The surface this nanobody covers is a patch of strands, loops and one helix on a polyketide cyclase/dehydrase/lipid transport protein from Betaproteobacteria. All structures and binding outcomes here are computed judgments of the interface, and none has been checked by experiment.

Target sequence: MPQFVEVQHQQWIAASPATVRAQFADLDHHIQANVHPKLHFQVLERQASSARYVQEVRLLGIKQRDVFERRIEADGSMLDRSVEGFNAGGSLQFRFLPEMQSGRAGTLVDIVIRLPLPPMIGGLLRPLLAAQIRKELTVAALEDRDDIERRGYPRAQPGARMNFRSSANAASGSSRQAP

Starting nanobody (VHH): EVQLVESGGGVVQPGGSLRLSCAASGFTFSKNPMYWYRQAAGIERELIASISTRGKRQYVDSVKGRFTISRDNSENTMYLQMNSLRAEDTGLYYCAKILSSDSPVDDFDDYAYLVWGQGTLVTVSS

Backbone model:
């Protein structure tokens, strides 16, 4: 029976679920704006409710490369499954829930990561791996929050902070979708 | 078919109270968090209160202390008790739940993932 490490992180972001989901799904923006300095993305395929992309990340000095297939469900959740590479068989699931925090309306992003383990890994190593995954997930989620709240991801209302339109910054990234 | 039907709106003087109801059908109510939104003329709908499946209640600051969200899972009904009403509370009030469909969506907008009722009008006037 294959074993998995499962880690959950919740990140509240002061923007509507539609805005937050759009930012999380916007791979071209993540590349153009370097939202996650540790991650490198390459979009292979994109459709309205699905995508295929390469992700490379360096953890503990080791580059990990995976090909993910993303599906966006009718409830707005996203499921990214690694189909090839270092974590093949692993997954990320994102849910975008209306939630208030400190009296402000926003979105609770509920993130679940499942990564495969070799069968020989003992129970003592699992908590250490889970802690490292949680640390990296937390940092990444905060980078998305900063991109939305401080840096003004393109659907944000003008006037609260500088807002770079995706057409100004991401035009070359999204032009590759021609038939 | 999922249906949400709001009721209880009306005209009330400042300082008055109203109790809104949201009758739900077509889904397992107890397994769904529920939300109240309101829309004043000329602005987008805003989230004002939420209640989780476990009964956790949350409010935006503008209604905290004056509004109380509750749910009755045996009646498939959510409520919003509105006290100390003010002129700025005037608007259409909607209940909402997250859409539960197995089919992928083709587009996104601000409200594509929520199921809405028709709304009930609350008018606070002196």
């Amino acid at each position: 029976m294959p074993q998995f490490v499962e880690v959950q992180h919740q990140q509240w972001i002061a923007a509507s679920p539609a805005t937050v989901r759009a930012q999380f799904a916007d791979l071209d923006h993540h590349i153009q704006a370097n939202v996650h300095p540790k991650l490198h993305f390459q979009v292979l395929e994109r459709q309205a409710s699905s995508a295929r992309y390469v992700q490379e990340v360096r953890l503990l000095g080791i580059k990990q490369r995976d090909v993910f297939e993303r599906r966006i469900e009718a409830d707005g959740s996203m499921l990214d499954r690694s189909v090839e590479g270092f974590n093949a068989g692993g997954s990320l699931q994102f849910r975008f829930l209306p939630e208030m925090q400190s009296g402000r309306a926003g979105t609770l992003v509920d993130i679940v990561i499942r990564l495969p383990l070799p069968p020989m890994i003992g129970g003592l190593l699992r908590p250490l791996l889970a802690a490292q995954i949680r640390k990296e997930l937390t940092v990444a989620a905060l980078e998305d929050r900063d991109d939305i709240e401080r840096r003004g991801y393109p659907r944000a209302q003008p006037g609260a902070r500088m807002n770079f339109r995706s057409s100004a910054n991401a035009a070359s990234g999204s032009s590759r979708q021609a038939p | 078919e999922v249906q949400l039907v709001e009721s209880g709106g009306g005209v009330v003087q400042p300082g008055g109270s109203l109790r809104l109801s949201c009758a739900a059908s077509g889904f397992t109510f107890s397994k769904n968090p529920m939300y109240w939104y309101r829309q004043a003329a000329g602005i987008e709908r805003e989230l004002i209160a939420s209640i989780s499946t476990r009964g956790k209640r949350q409010y935006v600051d503008s209604v905290k202390g004056r509004f109380t969200i509750s749910r009755d899972n045996s009646e498939n009904t959510m409520y919003l008790q509105m006290n100390s009403l003010r002129a700025e509370d005037t608007g259409l009030y909607y209940c909402a739940k997250i859409l539960s469909s197995d089919s992928p969506v083709d587009d996104f907008d601000d409200y594509a993932y929520l199921v809405w009722g028709q709304g009930t009008l609350v008018t606070v006037s002196s």

Numbering runs sequentially along each chain and follows no antibody scheme. At the start, the binder's Tyr35 and Ile98 rest on target Pro98, while its Leu47, Gln58 and Val60 gather around target Met100. Binder Asp61 shares a backbone hydrogen bond with target Gly103. CDR3 spreads over the rest of the patch, reaching target Ala18, Arg21, Ile72, Ala74 and Asp75. Each round makes one or two swaps in the working design, meaning the best design so far, and is compared with it.

Round 1 tries Y35M in CDR1, and the result is a large predicted loss. The binder's tyrosine lies against target Pro98, whereas with methionine the complex cannot be placed with any confidence. Aromatic rings stack well on proline, and a flexible methionine probably cannot supply the same flat surface. Tyr35 stays.

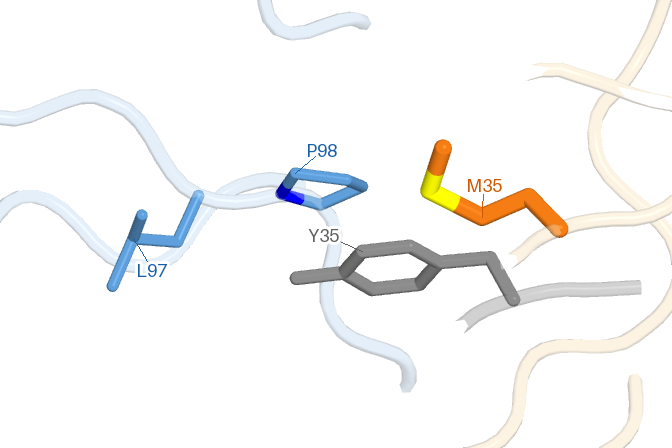
Y35M beside target Leu97 and Pro98, with the old side chain in gray, the new one in orange and target residues in blue. In every panel, a dashed line is a polar contact in that particular model; a bond that most other predictions lack is treated as absent in the text.

Round 2 makes P33V, also in CDR1, for a predicted gain. Neither proline nor valine keeps a contact with the target here, but elsewhere binder Asp110 picks up a hydrogen bond to target Ser16. The effect looks indirect, perhaps because removing the proline lets the neighboring backbone settle differently. Val33 joins the working design.

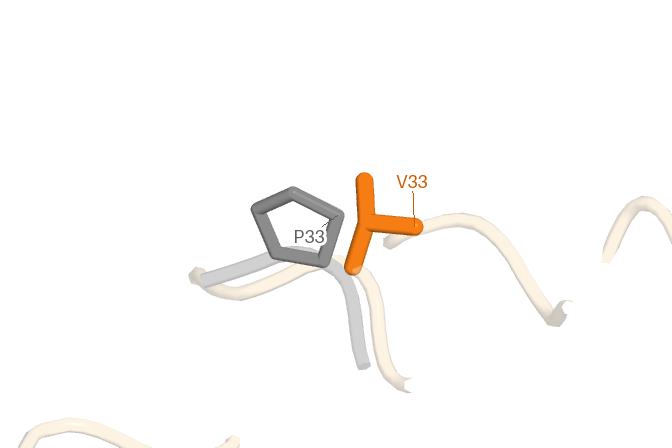
P33V, with no target residue near enough to draw.

In round 3, Q58N in CDR2 is predicted to bind worse. Binder Gln58 both leans on target Met100 and hydrogen bonds to its backbone, while asparagine keeps only the packing. The binder also moves, losing the bond from its Asp110 to target Ser16. Asparagine carries the same amide on a chain one carbon shorter, so insufficient reach is a likely cause. Gln58 is retained.

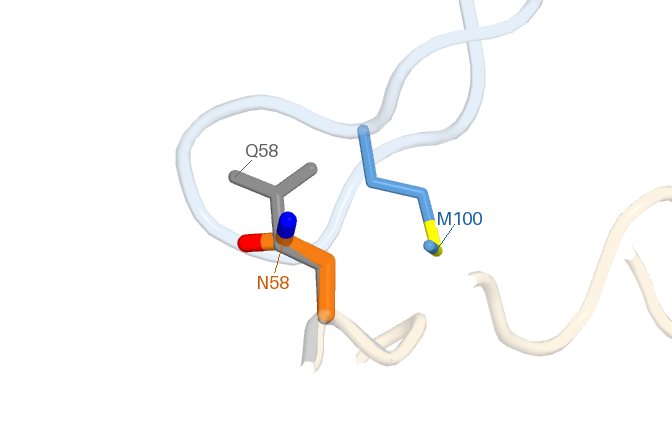
Q58N next to target Met100, with the old binder laid onto the new pose.

R54S, the CDR2 swap in round 4, leaves predicted binding about the same. The pose changes, but neither side chain holds on to the target. A long, charged residue apparently contributes little at this spot, and the swap is not carried forward.

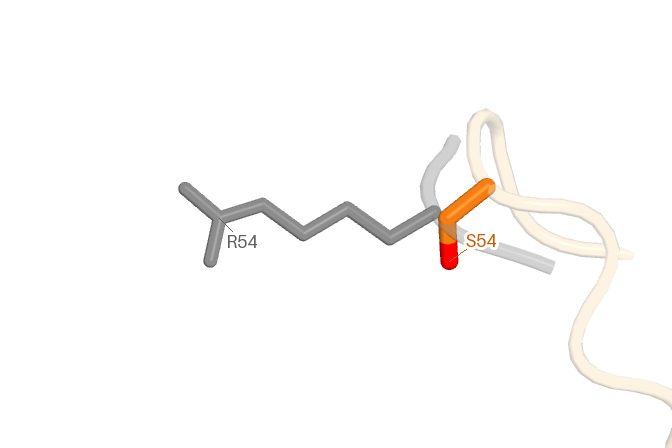
R54S, with no part of the target close enough to show.

Round 5 brings F108Q+D109W into CDR3 and gives a predicted loss. In the working design, binder Phe108 sits against target Ile72, Met162 and Asn163, and glutamine finds no lasting partner. Binder Asp109 only grazes target Ala18 and Arg21, while its tryptophan replacement lands on target Ala48, Ser49 and Ile72.

In the altered pose, binder Tyr111 meets target Arg21, but binder Asp110 lets go of target Ser16 and Ala18. The new packing seems not to repay what is given up, although the two swaps cannot be judged separately. Both are dropped.

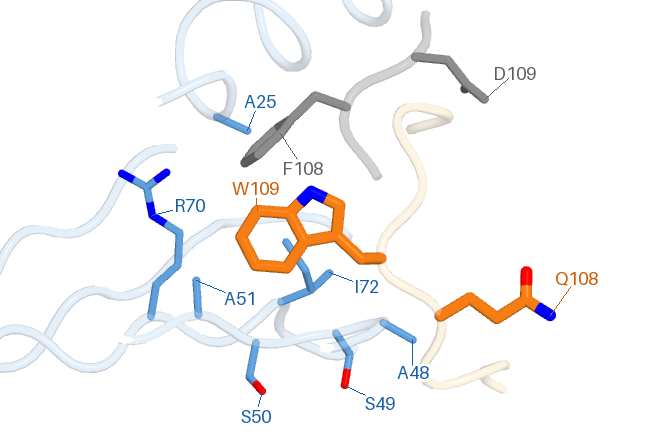
F108Q+D109W among target residues including Ala48, Ser49, Arg70 and Ile72, with the old binder overlaid on the new pose.

With S50G in CDR2, round 6 is predicted to bind worse. Serine and glycine each just brush target Met100, so the contacts do not explain the difference. Glycine may loosen the binder strand that lies under this part of the interface. Ser50 remains.

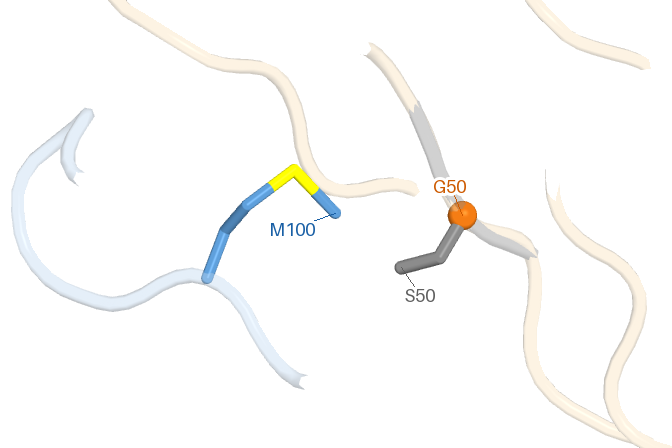
S50G near target Met100, with the old binder superposed on the new pose.

Round 7 combines I98V+D110P in CDR3, and the pair is predicted to bind better. Valine keeps the contact that isoleucine makes with target Pro98. Binder Asp110 hydrogen bonds to target Ser16 and the backbone of Ala18. Proline gives up those bonds, nestles against target Ala18 and Ala22, and bonds to target Arg21 through its own backbone. As the pose adjusts, binder Leu99 also reaches target Asp75.

A compact nonpolar ring plausibly suits a helix face made of alanines, and it may stiffen the loop too. Neither swap is tested alone, so the credit belongs to the pair, and both enter the working design.

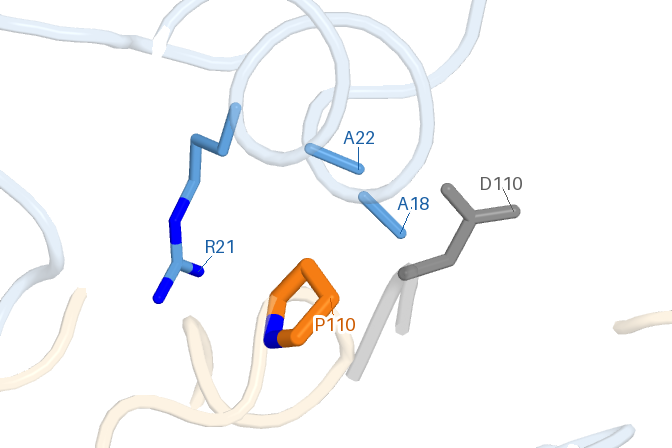
D110P alongside target Ala18, Arg21 and Ala22, with the old binder laid onto the new pose.

For round 8, F108D+D109Y produces a predicted loss. By now binder Phe108 touches target Arg21, Ala25, Ser49 and Ile72, and its backbone pairs with that of target Ala48. The backbone of binder Asp109 bonds to target Arg21. Neither replacement keeps a stable contact, and binder Tyr113 slides from target Ala18 to Asp75 as the complex rearranges. Losing the phenyl ring is a reasonable suspect, though this pair cannot establish that. Neither swap is kept.

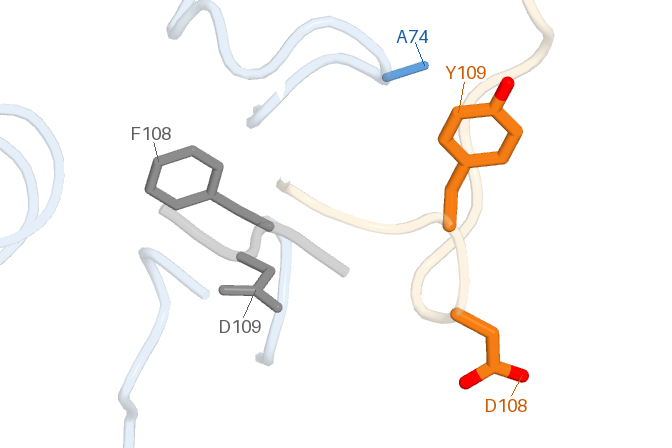
F108D+D109Y with target Ala74, the old binder overlaid on the new pose.

Round 9 tests D106N in CDR3, which is predicted to bind far worse. Binder Asp106 only skims target Ala48 and Ser49, and asparagine has no persistent contact. The binder repositions, and the backbone bond from its Pro110 to target Arg21 disappears. Such faint direct contact hardly accounts for so large an effect, so the aspartate may instead help to shape the loop or supply a useful charge. It stays in place.

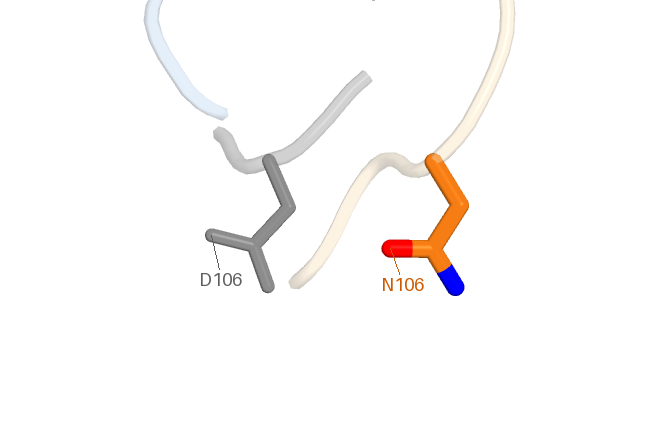
D106N, with the old binder superposed on the new pose and no target residue within drawing range.

Y113N, farther along CDR3, comes out of round 10 as a predicted loss. The binder's tyrosine spans target Pro17, Ala18, Arg21 and Pro98, bridging the helix and a strand. Asparagine instead touches target Phe96 and bonds to its backbone, while the shifted pose costs binder Asp109 its bond to target Arg21. The new hydrogen bond appears a poor trade for the ring's broad coverage, and Tyr113 is kept.

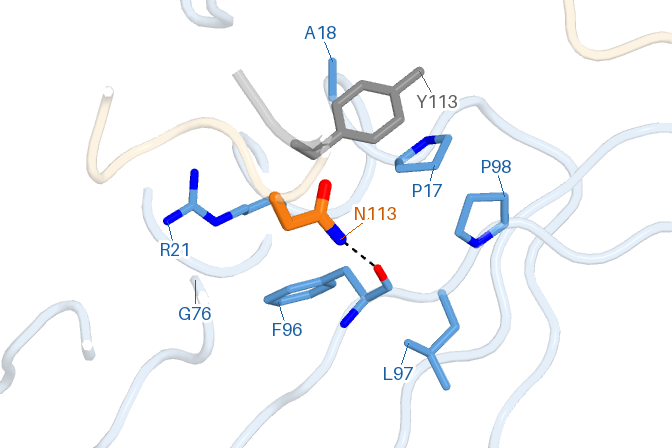
Y113N surrounded by target residues including Pro17, Ala18, Arg21, Phe96 and Pro98.

Round 11 takes F108D alone, and the predicted loss is large. The binder's packing around target Ile72 and its backbone bond to target Ala48 vanish, leaving the aspartate a glancing contact with target Arg165. In the new pose, binder Asp109 and Pro110 both lose their bonds to target Arg21, and binder Leu47 leaves target Pro98.

This isolates the importance of Phe108, which stays. Every variant with a polar residue there fares worse, suggesting that the ring anchors CDR3 on a surface that favors hydrophobic packing.

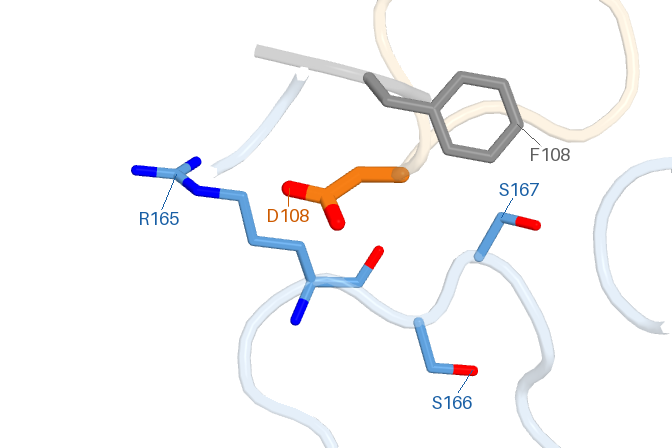
F108D near target Arg165, Ser166 and Ser167, with the old binder laid onto the new pose.

In round 12, S103D in CDR3 makes essentially no difference to predicted binding. The serine is only marginally in touch with target Ala74, and aspartate has no regular partner. With the change in pose, binder Pro110 gains target Ser49 and Ile72, while binder Asp109 loses its bond to target Arg21 and binder Tyr113 leaves target Ala18. These changes may roughly cancel. The working design keeps Ser103.

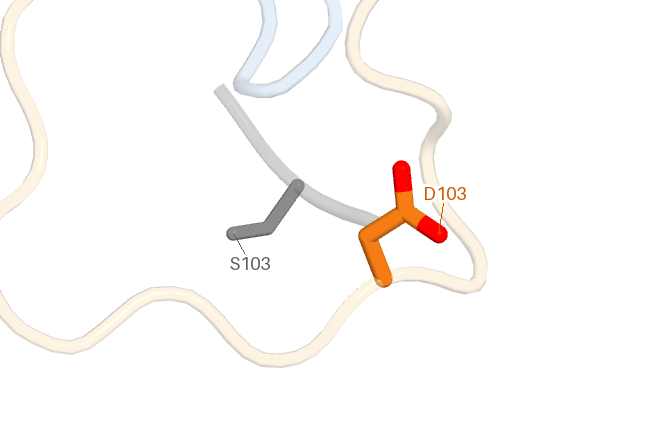
S103D, with the old binder overlaid on the new pose and no target residue close enough to appear.

Round 13 introduces Y59I in CDR2, and this version is predicted to bind worse. The pose moves, yet both residues make only light contact with target Met100 and Gly103, which leaves the result unexplained by contacts. One possibility is that Tyr59 supports its binder neighbors Gln58 and Val60, which do engage the target. The swap is discarded.

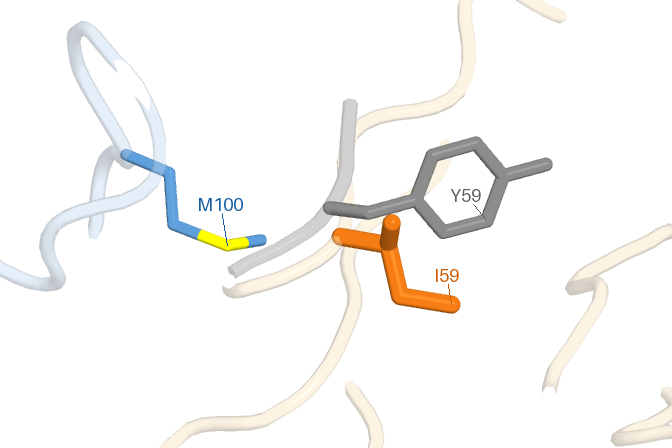
Y59I beside target Met100.

D106G, in round 14, brings a large predicted loss. The binder shifts, exchanging a faint contact with target Ala48 and Ser49 for a faint one with target Ala74. Again the contacts say little. Since both the similarly sized asparagine and the flexible glycine do badly, the carboxylate itself probably matters, perhaps by organizing CDR3. Asp106 is retained.

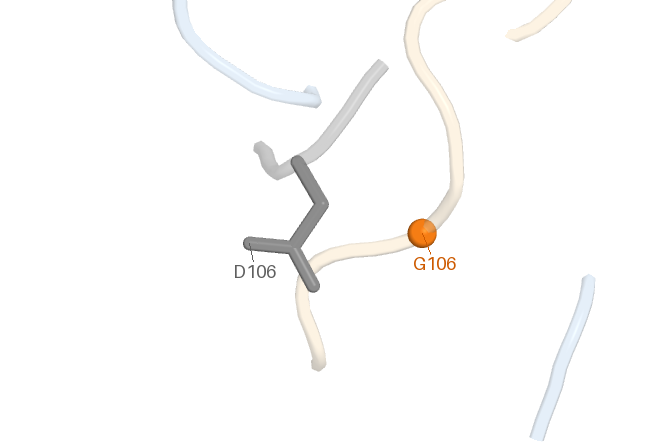
D106G, with the old binder superposed on the new pose and no target residue near enough to include.

Round 15 puts L99P into CDR3 and yields a predicted gain. Binder Leu99 rests on target Asp75, whereas proline sits on the adjacent Gly76. The pose adjusts so that binder Pro104 meets target Ala74. Binder Tyr113 leaves target Ala18, settles on target Gly76 and hydrogen bonds to the backbone of target Phe96. Glycine has no side chain to obstruct a close approach, and proline may exploit that while holding the loop in a favorable shape. The swap is kept.

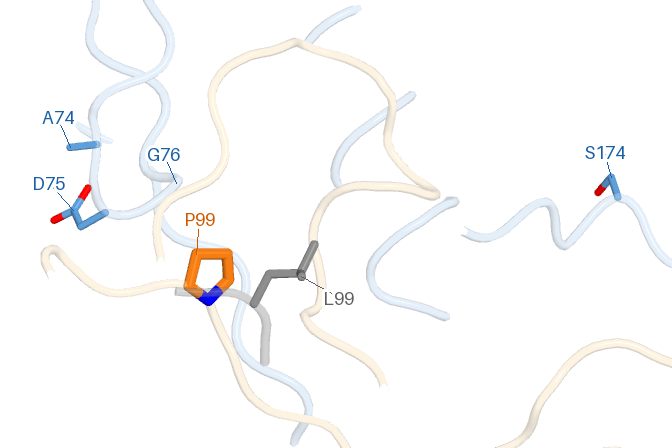
L99P with target Ala74, Asp75, Gly76 and Ser174.

The best design overall is therefore P33V+I98V+L99P+D110P. It is predicted to bind far better than the starting nanobody, and its interface is modelled with confidence.

Final sequence: EVQLVESGGGVVQPGGSLRLSCAASGFTFSKNVMYWYRQAAGIERELIASISTRGKRQYVDSVKGRFTISRDNSENTMYLQMNSLRAEDTGLYYCAKVPSSDSPVDDFDPYAYLVWGQGTLVTVSS

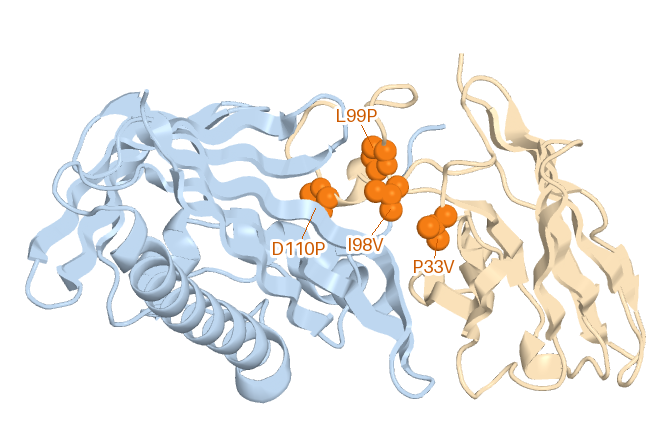
The whole final complex, with the target in pale blue, the binder in pale orange and the side chains that differ from the start as orange spheres.

For this target, the predictions favor aromatic side chains at binder positions 35, 108 and 113. In the final model, Tyr35 lies on target Pro98 and bonds to its backbone, Phe108 fits among target Ala48, Ser49, Ser50, Arg70, Ile72 and Met78, and Tyr113 links target Arg21, Gly76 and Phe96. Around target Met100, the binder uses nonpolar Leu47 and Val60, with Asp61 bonding to the target backbone nearby. Glutamine is preferred to asparagine at binder position 58, although only its packing persists in the final model.

Elsewhere the predictions favor compact nonpolar binder residues: Pro99 against target Gly76, the pairing of Val98 on target Pro98 with Pro110 on the helix alanines, and Val33 away from direct contact. They argue against polar replacements for binder Phe108, removing the rings of Tyr35 or Tyr113, and assuming that a lightly contacting residue is free to change. Binder positions 54 and 103 tolerate the swaps tried, but Ser50, Tyr59 and especially Asp106 are better kept, even though they scarcely reach the target.